Redesigning a minibinder against PaaJ

The target is phenylacetate-CoA oxygenase subunit PaaJ.

Target sequence: MVNARAVAETVTDPELPMLTLAELGVLRDVTERAGRVEVTITPTYTGCPALDAMRDDLRSRLAEAGYADVSVRTVLDPPWTSDWISESGRGKLAAAGVAPPGPVPHRPSGPIPLTLGPTRRVRCPRCGSADTVELSRFGATACKSLRRCEACREPFEHFKEI

Starting binder: NKKERREKRILYILYRLLRLFKIFNNSGNDKTFRDFAKRIMKQFLYFMNYLYSESIIIEIEKIFKEFIKIYKKRKNQ

Predicted complex (target, then binder):
Amino acid sequence: MVNARAVAETVTDPELPMLTLAELGVLRDVTERAGRVEVTITPTYTGCPALDAMRDDLRSRLAEAGYADVSVRTVLDPPWTSDWISESGRGKLAAAGVAPPGPVPHRPSGPIPLTLGPTRRVRCPRCGSADTVELSRFGATACKSLRRCEACREPFEHFKEI
Amino acid sequence: NKKERREKRILYILYRLLRLFKIFNNSGNDKTFRDFAKRIMKQFLYFMNYLYSESIIIEIEKIFKEFIKIYKKRKNQ
Repeated sequence: MVNARAVAETVTDPELPMLTLAELGVLRDVTERAGRVEVTITPTYTGCPALDAMRDDLRSRLAEAGYADVSVRTVLDPPWTSDWISESGRGKLAAAGVAPPGPVPHRPSGPIPLTLGPTRRVRCPRCGSADTVELSRFGATACKSLRRCEACREPFEHFKEI
Repeated sequence: NKKERREKRILYILYRLLRLFKIFNNSGNDKTFRDFAKRIMKQFLYFMNYLYSESIIIEIEKIFKEFIKIYKKRKNQ
């Protein structure tokens, strides 16, 4: 059984080819009506140069599966958040040496406290040590930072909470 | 125009990838280096399909030449 949703769920992110668009939370919806398929995506950041390629890959993969009438819609509201990355996606990031994001901090309702809770530690995806330091606020893209593990001495990227 | 803005964003990303590659070459073990090099190569191959401006292609070819130089030097020890 191969339906349009199942086909769309096989498409990967060109910048993170170990993850599907579904695992990354970029694939928002797939509807199928009377032979027409509409796919809705939300890119991880504004101006992503891979967006056209993701749209083309979705159209091509669905066409190969027999869906002749495909529309891909890009939606920016609500904006993408790292909370949308699936548990499977988080595991694949870590396996590829990219520390996955923790939960996105929520702004509490009511008065803002003068102090916030403890800073979340970023664990090394190679050895699991919490003893890691930031080398740069930016990795390859603004969505990532560059860190180093002080226990195993390896550099790695961390996917930021967004 | 829209195509030119996209090509400049690609150039920026590839430049940053080269900078990270130098860091991973200097301080990563062989597995970390290989994993990152494969990721960069996939991204170079991917983005080359979306470049049309001659001036941008020339700049990206310079970045790619530097990537290859570093990669070959490491492989030769």

Every structure and binding outcome here is a computed prediction, not a measurement.

1. Changing the binder's arginine 16 to tryptophan and tyrosine 46 to lysine likely makes it a much looser binder than its parent, the starting design. In the parent, Arg16 hydrogen-bonds to the backbone of target Phe138 and Gly139, while Tyr46 rests against target Pro14 and Ala53. The variant cannot be placed reliably, so it is unclear whether the bulky ring or the new charge is responsible.

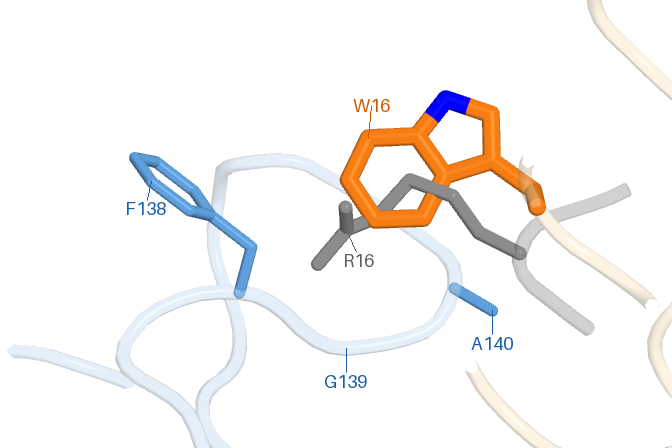
Arginine 16 to tryptophan near target Phe138, Gly139 and Ala140, with the old side chain gray, the new one orange and target residues blue. Here and below, any dashes link polar atoms that lie close in one sampled model; some don't hold up in repeat predictions, and the text doesn't count them.

2. Leucine 20 to valine with arginine 39 to tyrosine gets a predicted call of better. The smaller Val20 keeps only target Gly139 among leucine's contacts. Tyr39 gives up a salt bridge to target Glu157, but hydrogen-bonds to the backbone of target Glu15 and removes a positive charge beside target Lys144. Less repulsion may help, though neither edit is tested alone. This becomes the parent.

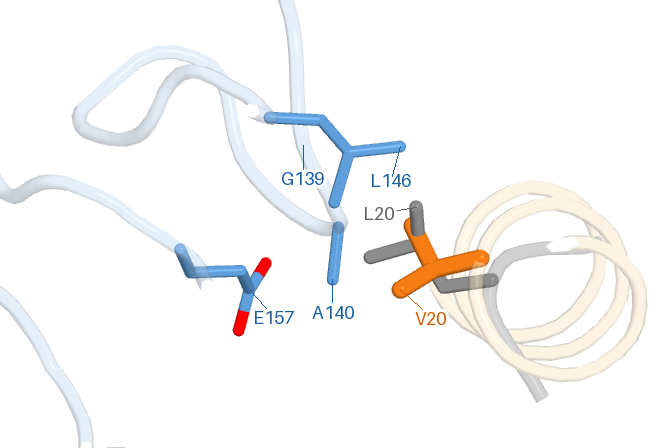
Leucine 20 to valine, with target Gly139, Ala140, Leu146 and Glu157.

3. The form with arginine 9 to phenylalanine, isoleucine 13 to leucine and leucine 17 to arginine is predicted to perform far worse than the parent. All three new residues contact target Glu15. Meanwhile, position 9 loses its hydrogen bond to the backbone of target Gly47, and binder Ile10 and Phe47 leave target Pro49, suggesting an unfavorable shift in the fit.

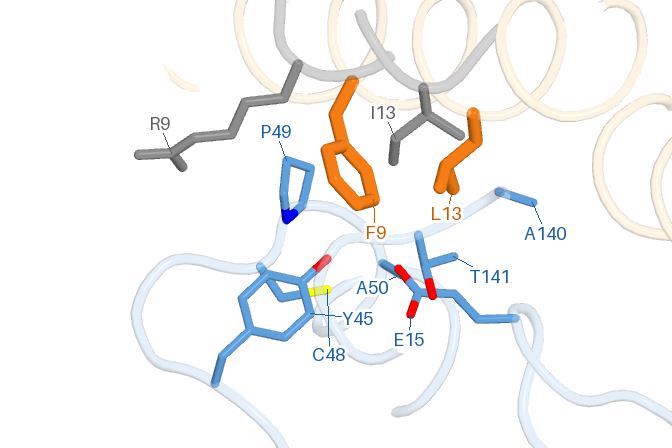
Arginine 9 to phenylalanine and isoleucine 13 to leucine, near target Glu15, Pro49 and Ala140.

4. Editing isoleucine 10 to methionine, arginine 16 to valine and phenylalanine 47 to glutamine is expected to loosen binding greatly. The parent's Ile10 and Phe47 both lie against target Pro49. Glutamine may be too polar for that ring, and valine cannot reproduce Arg16's side-chain hydrogen bonds, but no dependable pose emerges to check either idea.

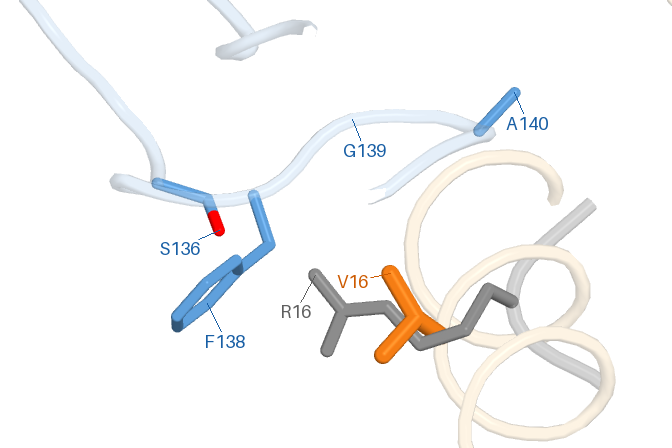
Arginine 16 to valine, with target Ser136, Phe138, Gly139 and Ala140.

5. For isoleucine 23 to leucine, glycine 28 to tyrosine and tyrosine 50 to phenylalanine, the computed call is far worse. Leu23 and Phe50 keep their positions' contacts, and the Tyr28 backbone hydrogen-bonds to target Glu154. However, binder Asn29 loses a hydrogen bond and packing with Glu154, and binder Phe24 leaves target Leu146. Replacing a flexible glycine may distort the loop between the binder's helices.

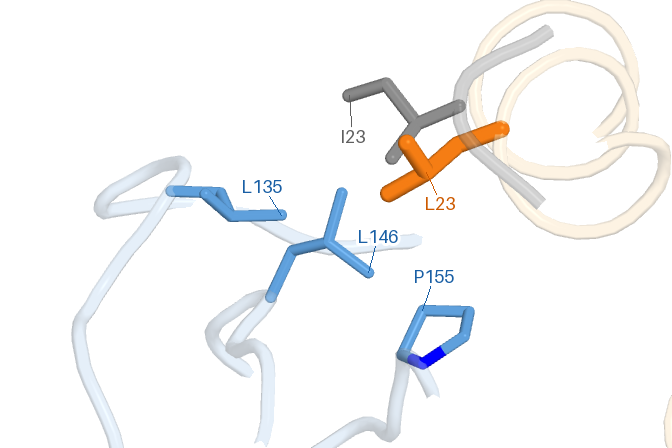
Isoleucine 23 to leucine, beside target Leu135, Leu146 and Pro155.

6. With phenylalanine 24 to tyrosine, serine 27 to glutamate and tyrosine 46 to lysine, the binder's modelled performance falls far below the parent's. The parent's Phe24 sits on a nonpolar patch of target Leu146, Pro155 and Phe156, where a hydroxyl could be costly. Glu27 might also repel target Glu154, and Lys46 repeats an edit from round 1. With no trustworthy pose, the cause stays open.

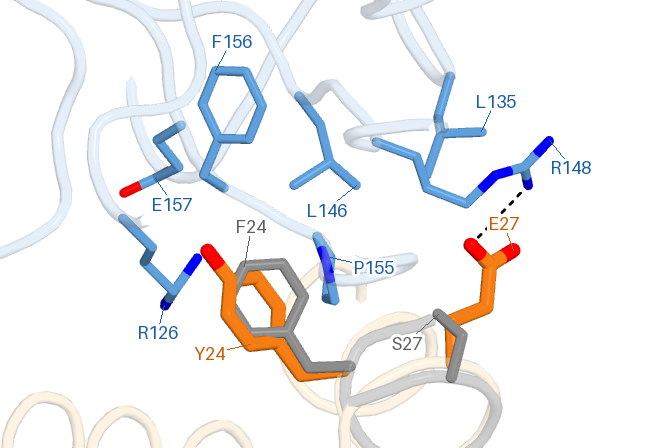
Phenylalanine 24 to tyrosine and serine 27 to glutamate, near target Leu146, Arg148, Pro155 and Phe156.

7. Changing arginine 9 to histidine, glutamine 43 to arginine and phenylalanine 47 to arginine is predicted to give a looser binder. Both new arginines form salt bridges with target Glu15. Yet the hydrogen bonds to the backbone of target Gly47 and Pro14 disappear, and binder positions 10 and 47 leave target Pro49 as His9 moves onto it. The added charge pairs apparently do not repay those losses.

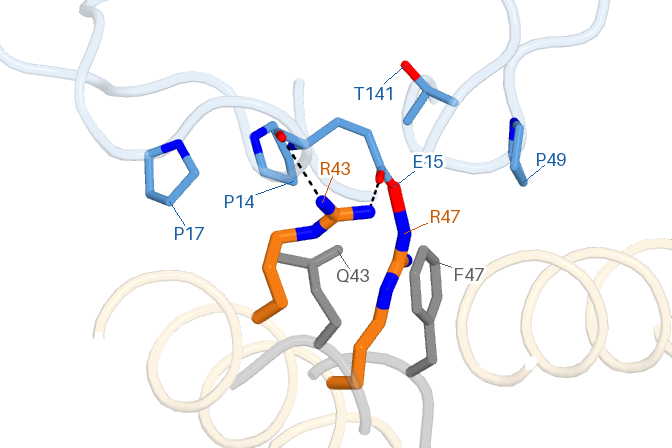
Glutamine 43 to arginine and phenylalanine 47 to arginine, near target Pro14, Glu15, Pro17 and Pro49.

8. Arginine 6 to glutamate, tyrosine 46 to methionine and tyrosine 50 to phenylalanine draw a predicted call of about the same. Position 6 loses its salt bridge to target Asp52, Met46 retains only target Ala50, and Phe50 shifts from target Ala53 to Pro49. Gains elsewhere, such as binder Val20 reaching target Leu146, may compensate. The round 2 design remains the parent.

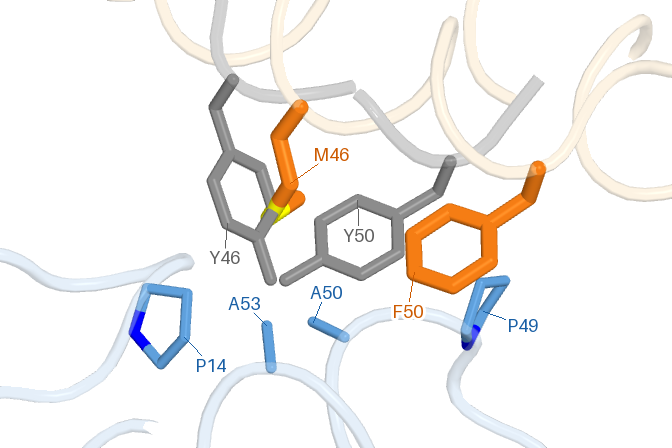
Tyrosine 46 to methionine and tyrosine 50 to phenylalanine, with target Pro14, Pro49, Ala50 and Ala53.

9. The form carrying isoleucine 23 to valine and tyrosine 39 to phenylalanine is computed to perform far worse than the parent. Valine shortens a side chain that touches target Leu146, and phenylalanine lacks the hydroxyl for bonding to the backbone of target Glu15. The variant's placement is uncertain, and either small deletion could be to blame.

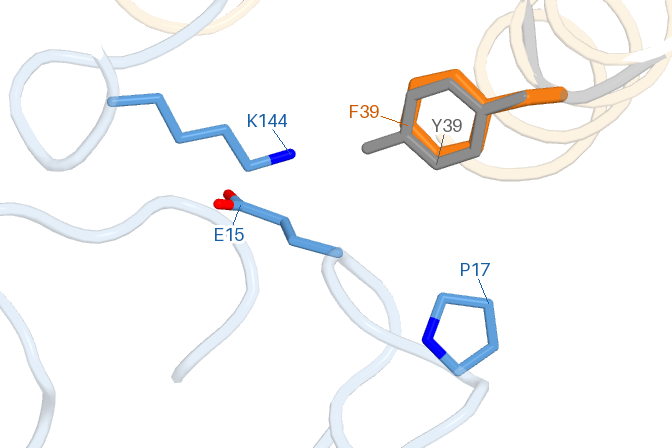
Tyrosine 39 to phenylalanine, overlaid on the parent's pose near target Glu15, Pro17 and Lys144.

10. Editing isoleucine 10 to tryptophan, serine 27 to glutamine and glutamine 43 to methionine is expected to make binding much looser. Tryptophan may be too large for Ile10's place against target Pro49, and methionine cannot replace Gln43's hydrogen bond to the backbone of target Pro14. Both ideas come from the parent's structure, since the variant yields no convincing complex.

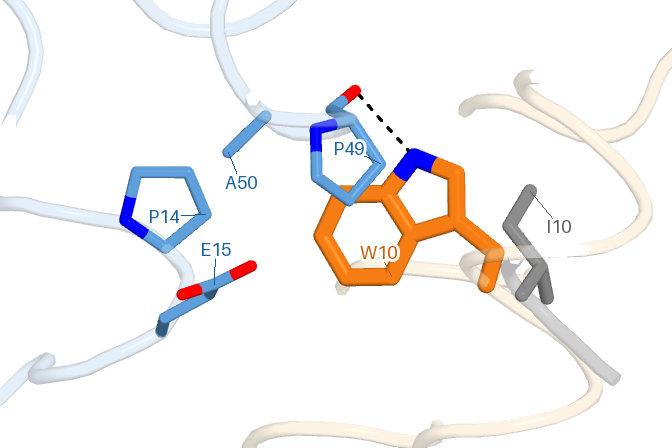
Isoleucine 10 to tryptophan, with target Pro14, Glu15, Pro49 and Ala50.

11. For leucine 17 to arginine, serine 27 to leucine and asparagine 29 to serine, the predicted call is better. Ser27 only grazes the target, whereas Leu27 settles against target Arg148 and Pro155. Ser29 preserves the hydrogen bonds to target Glu154, and Arg17 stays on target Ala140. The extra nonpolar contact is a plausible contributor, though it is not isolated. All three edits carry forward.

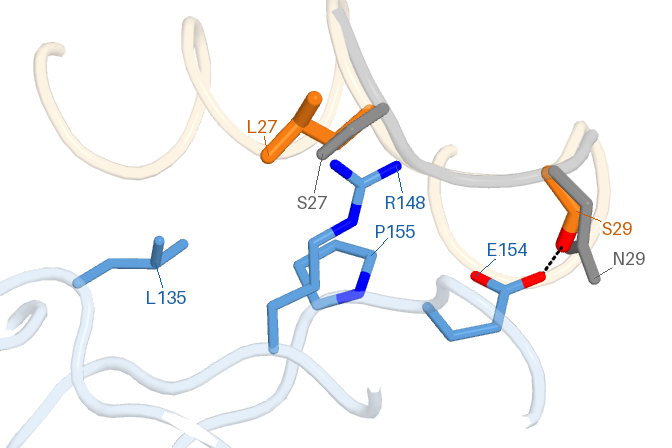
Serine 27 to leucine and asparagine 29 to serine, with target Leu135, Arg148, Glu154 and Pro155.

12. With phenylalanine 24 to alanine, serine 29 to asparagine and tyrosine 50 to alanine, the binder is predicted to fare far worse than the new parent. No reliable pose results. Asn29 is present in earlier parents, so suspicion falls on the alanines, which strip one ring from target Leu146, Pro155 and Phe156 and another from target Ala53.

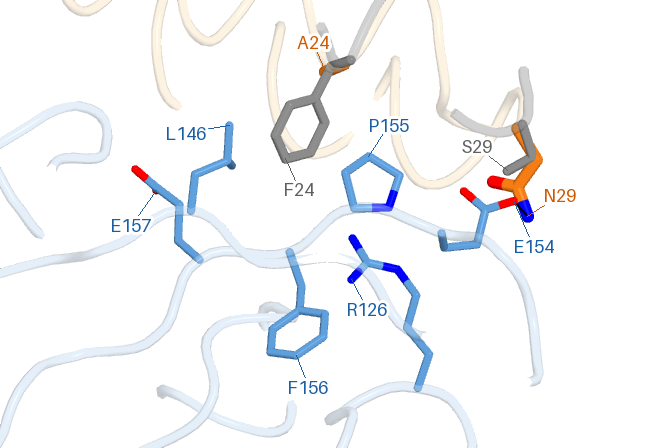
Phenylalanine 24 to alanine and serine 29 to asparagine, near target Leu146, Glu154, Pro155 and Phe156.

13. Changing isoleucine 13 to valine, arginine 16 to glutamate and arginine 17 to proline leaves predicted binding neither clearly tighter nor looser. Val13 leaves target Pro49, Glu16 loses the hydrogen bond to target Gly139, and Pro17 still touches target Ala140. The contacts do not explain this tolerance, especially as proline usually strains a helix. The parent stays.

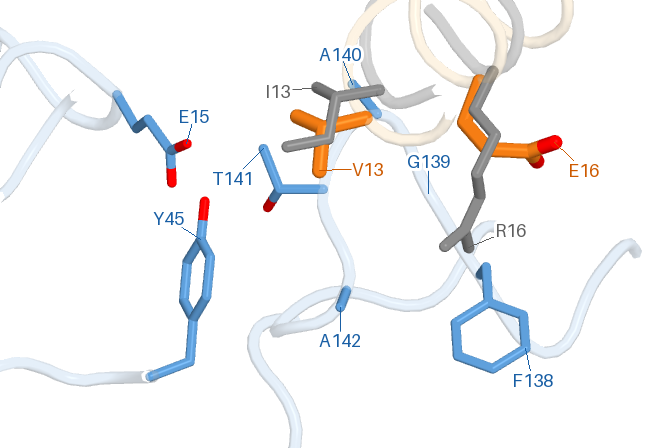
Arginine 16 to glutamate and isoleucine 13 to valine, near target Glu15, Phe138, Gly139 and Ala140.

14. Phenylalanine 24 to valine, leucine 27 to isoleucine and threonine 32 to aspartate receive a computed call of far worse. Valine probably cannot cover Phe24's patch. The parent's Thr32 hydrogen-bonds to target Arg126 and Glu154, and aspartate could repel the latter even while attracting the former. The variant's position is too uncertain to separate these effects.

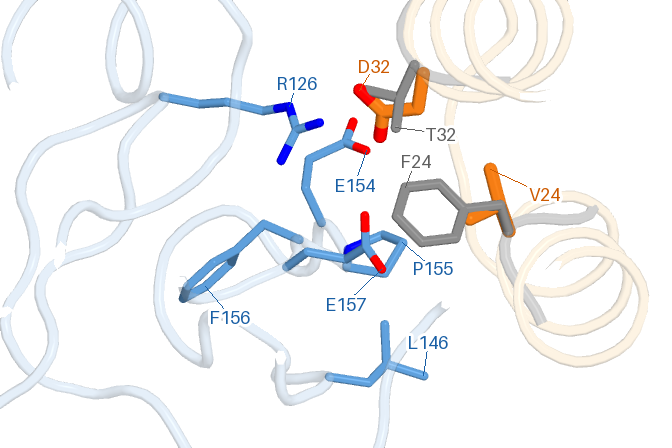
Threonine 32 to aspartate and phenylalanine 24 to valine, overlaid on the parent's pose near target Arg126, Leu146, Glu154 and Pro155.

15. The form with isoleucine 13 to leucine, arginine 19 to phenylalanine and threonine 32 to valine is predicted to outperform the parent. Leu13 keeps the contact with target Pro49, and position 19 has no lasting target contact before or after. Val32, shaped like threonine but nonpolar, lies against target Arg126 and Glu154, suggesting that packing can stand in for hydrogen bonds here. No single edit can take the credit, and this becomes the parent.

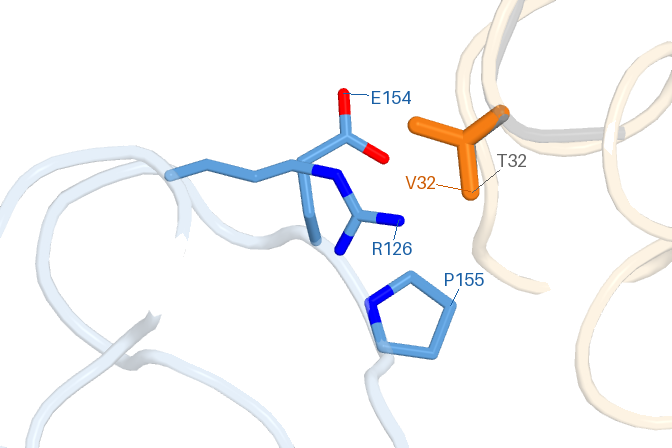
Threonine 32 to valine, with target Arg126, Glu154 and Pro155.

16. Editing leucine 27 to glutamine, serine 29 to glutamate and tyrosine 39 to isoleucine is expected to give a far looser binder. Gln27 would bring a polar group to target Pro155, Glu29 would put a like charge beside target Glu154, and Ile39 cannot supply tyrosine's hydrogen bond to target Glu15. Without a credible pose, these remain possibilities. The edits are dropped.

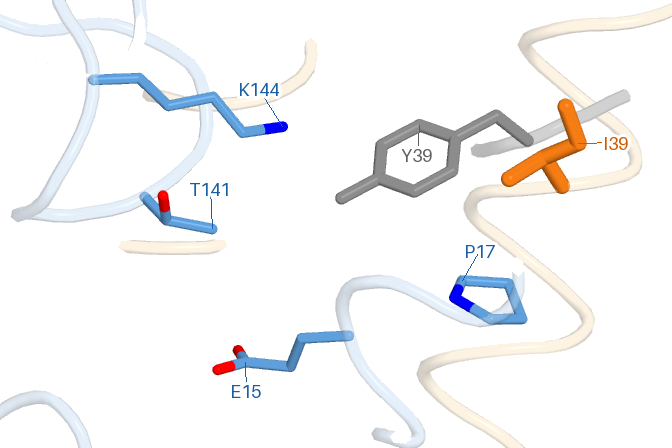
Tyrosine 39 to isoleucine, overlaid on the parent's pose near target Glu15, Pro17, Thr141 and Lys144.

The best design comes from round 15. It combines the edits of rounds 2, 11 and 15, has a confidently modelled interface, and is predicted to bind far better than the start.

Final binder: NKKERREKRILYLLYRRLFVFKIFNNLGSDKVFRDFAKYIMKQFLYFMNYLYSESIIIEIEKIFKEFIKIYKKRKNQ

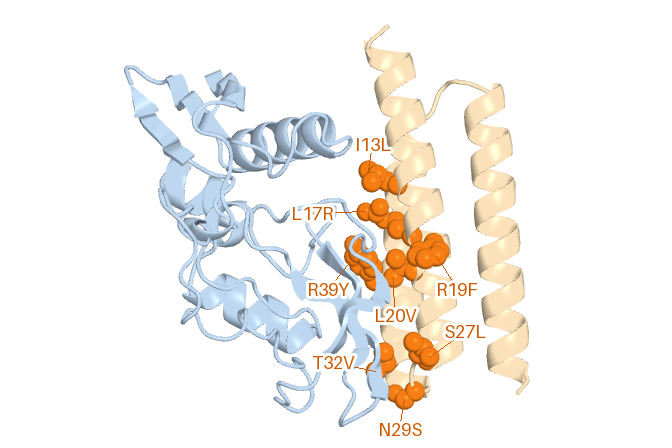
The final complex, with the target pale blue, the binder pale orange and side chains that differ from the start as orange spheres.

Against PaaJ, the predictions favor nonpolar cover on two patches. Around target Leu146, Pro155 and Phe156, that means binder Phe24 flanked by Ile23 and Leu27. Around target Pro49 and Ala53, it means binder Ile10 and Leu13, with large uncharged side chains at 46 and 50. Every variant replacing Phe24 or Ile10 fares far worse, though always with other edits alongside.

The predictions also favor well-placed hydrogen bonds: binder Arg9, Tyr39 and Gln43 to the backbone of target Gly47, Glu15 and Pro14, respectively, and a small neutral polar residue at binder position 29 to target Glu154. Valine fits binder positions 20 and 32, while 6, 13, 16 and 17 tolerate change in some combinations.

In the binder, the combined edits argue against shrinking Phe24, removing the Tyr39 hydroxyl, putting bulk at Gly28 or lysine at 46, and placing acidic side chains near target Glu154. They also disfavor trading established packing and backbone hydrogen bonds for new salt bridges.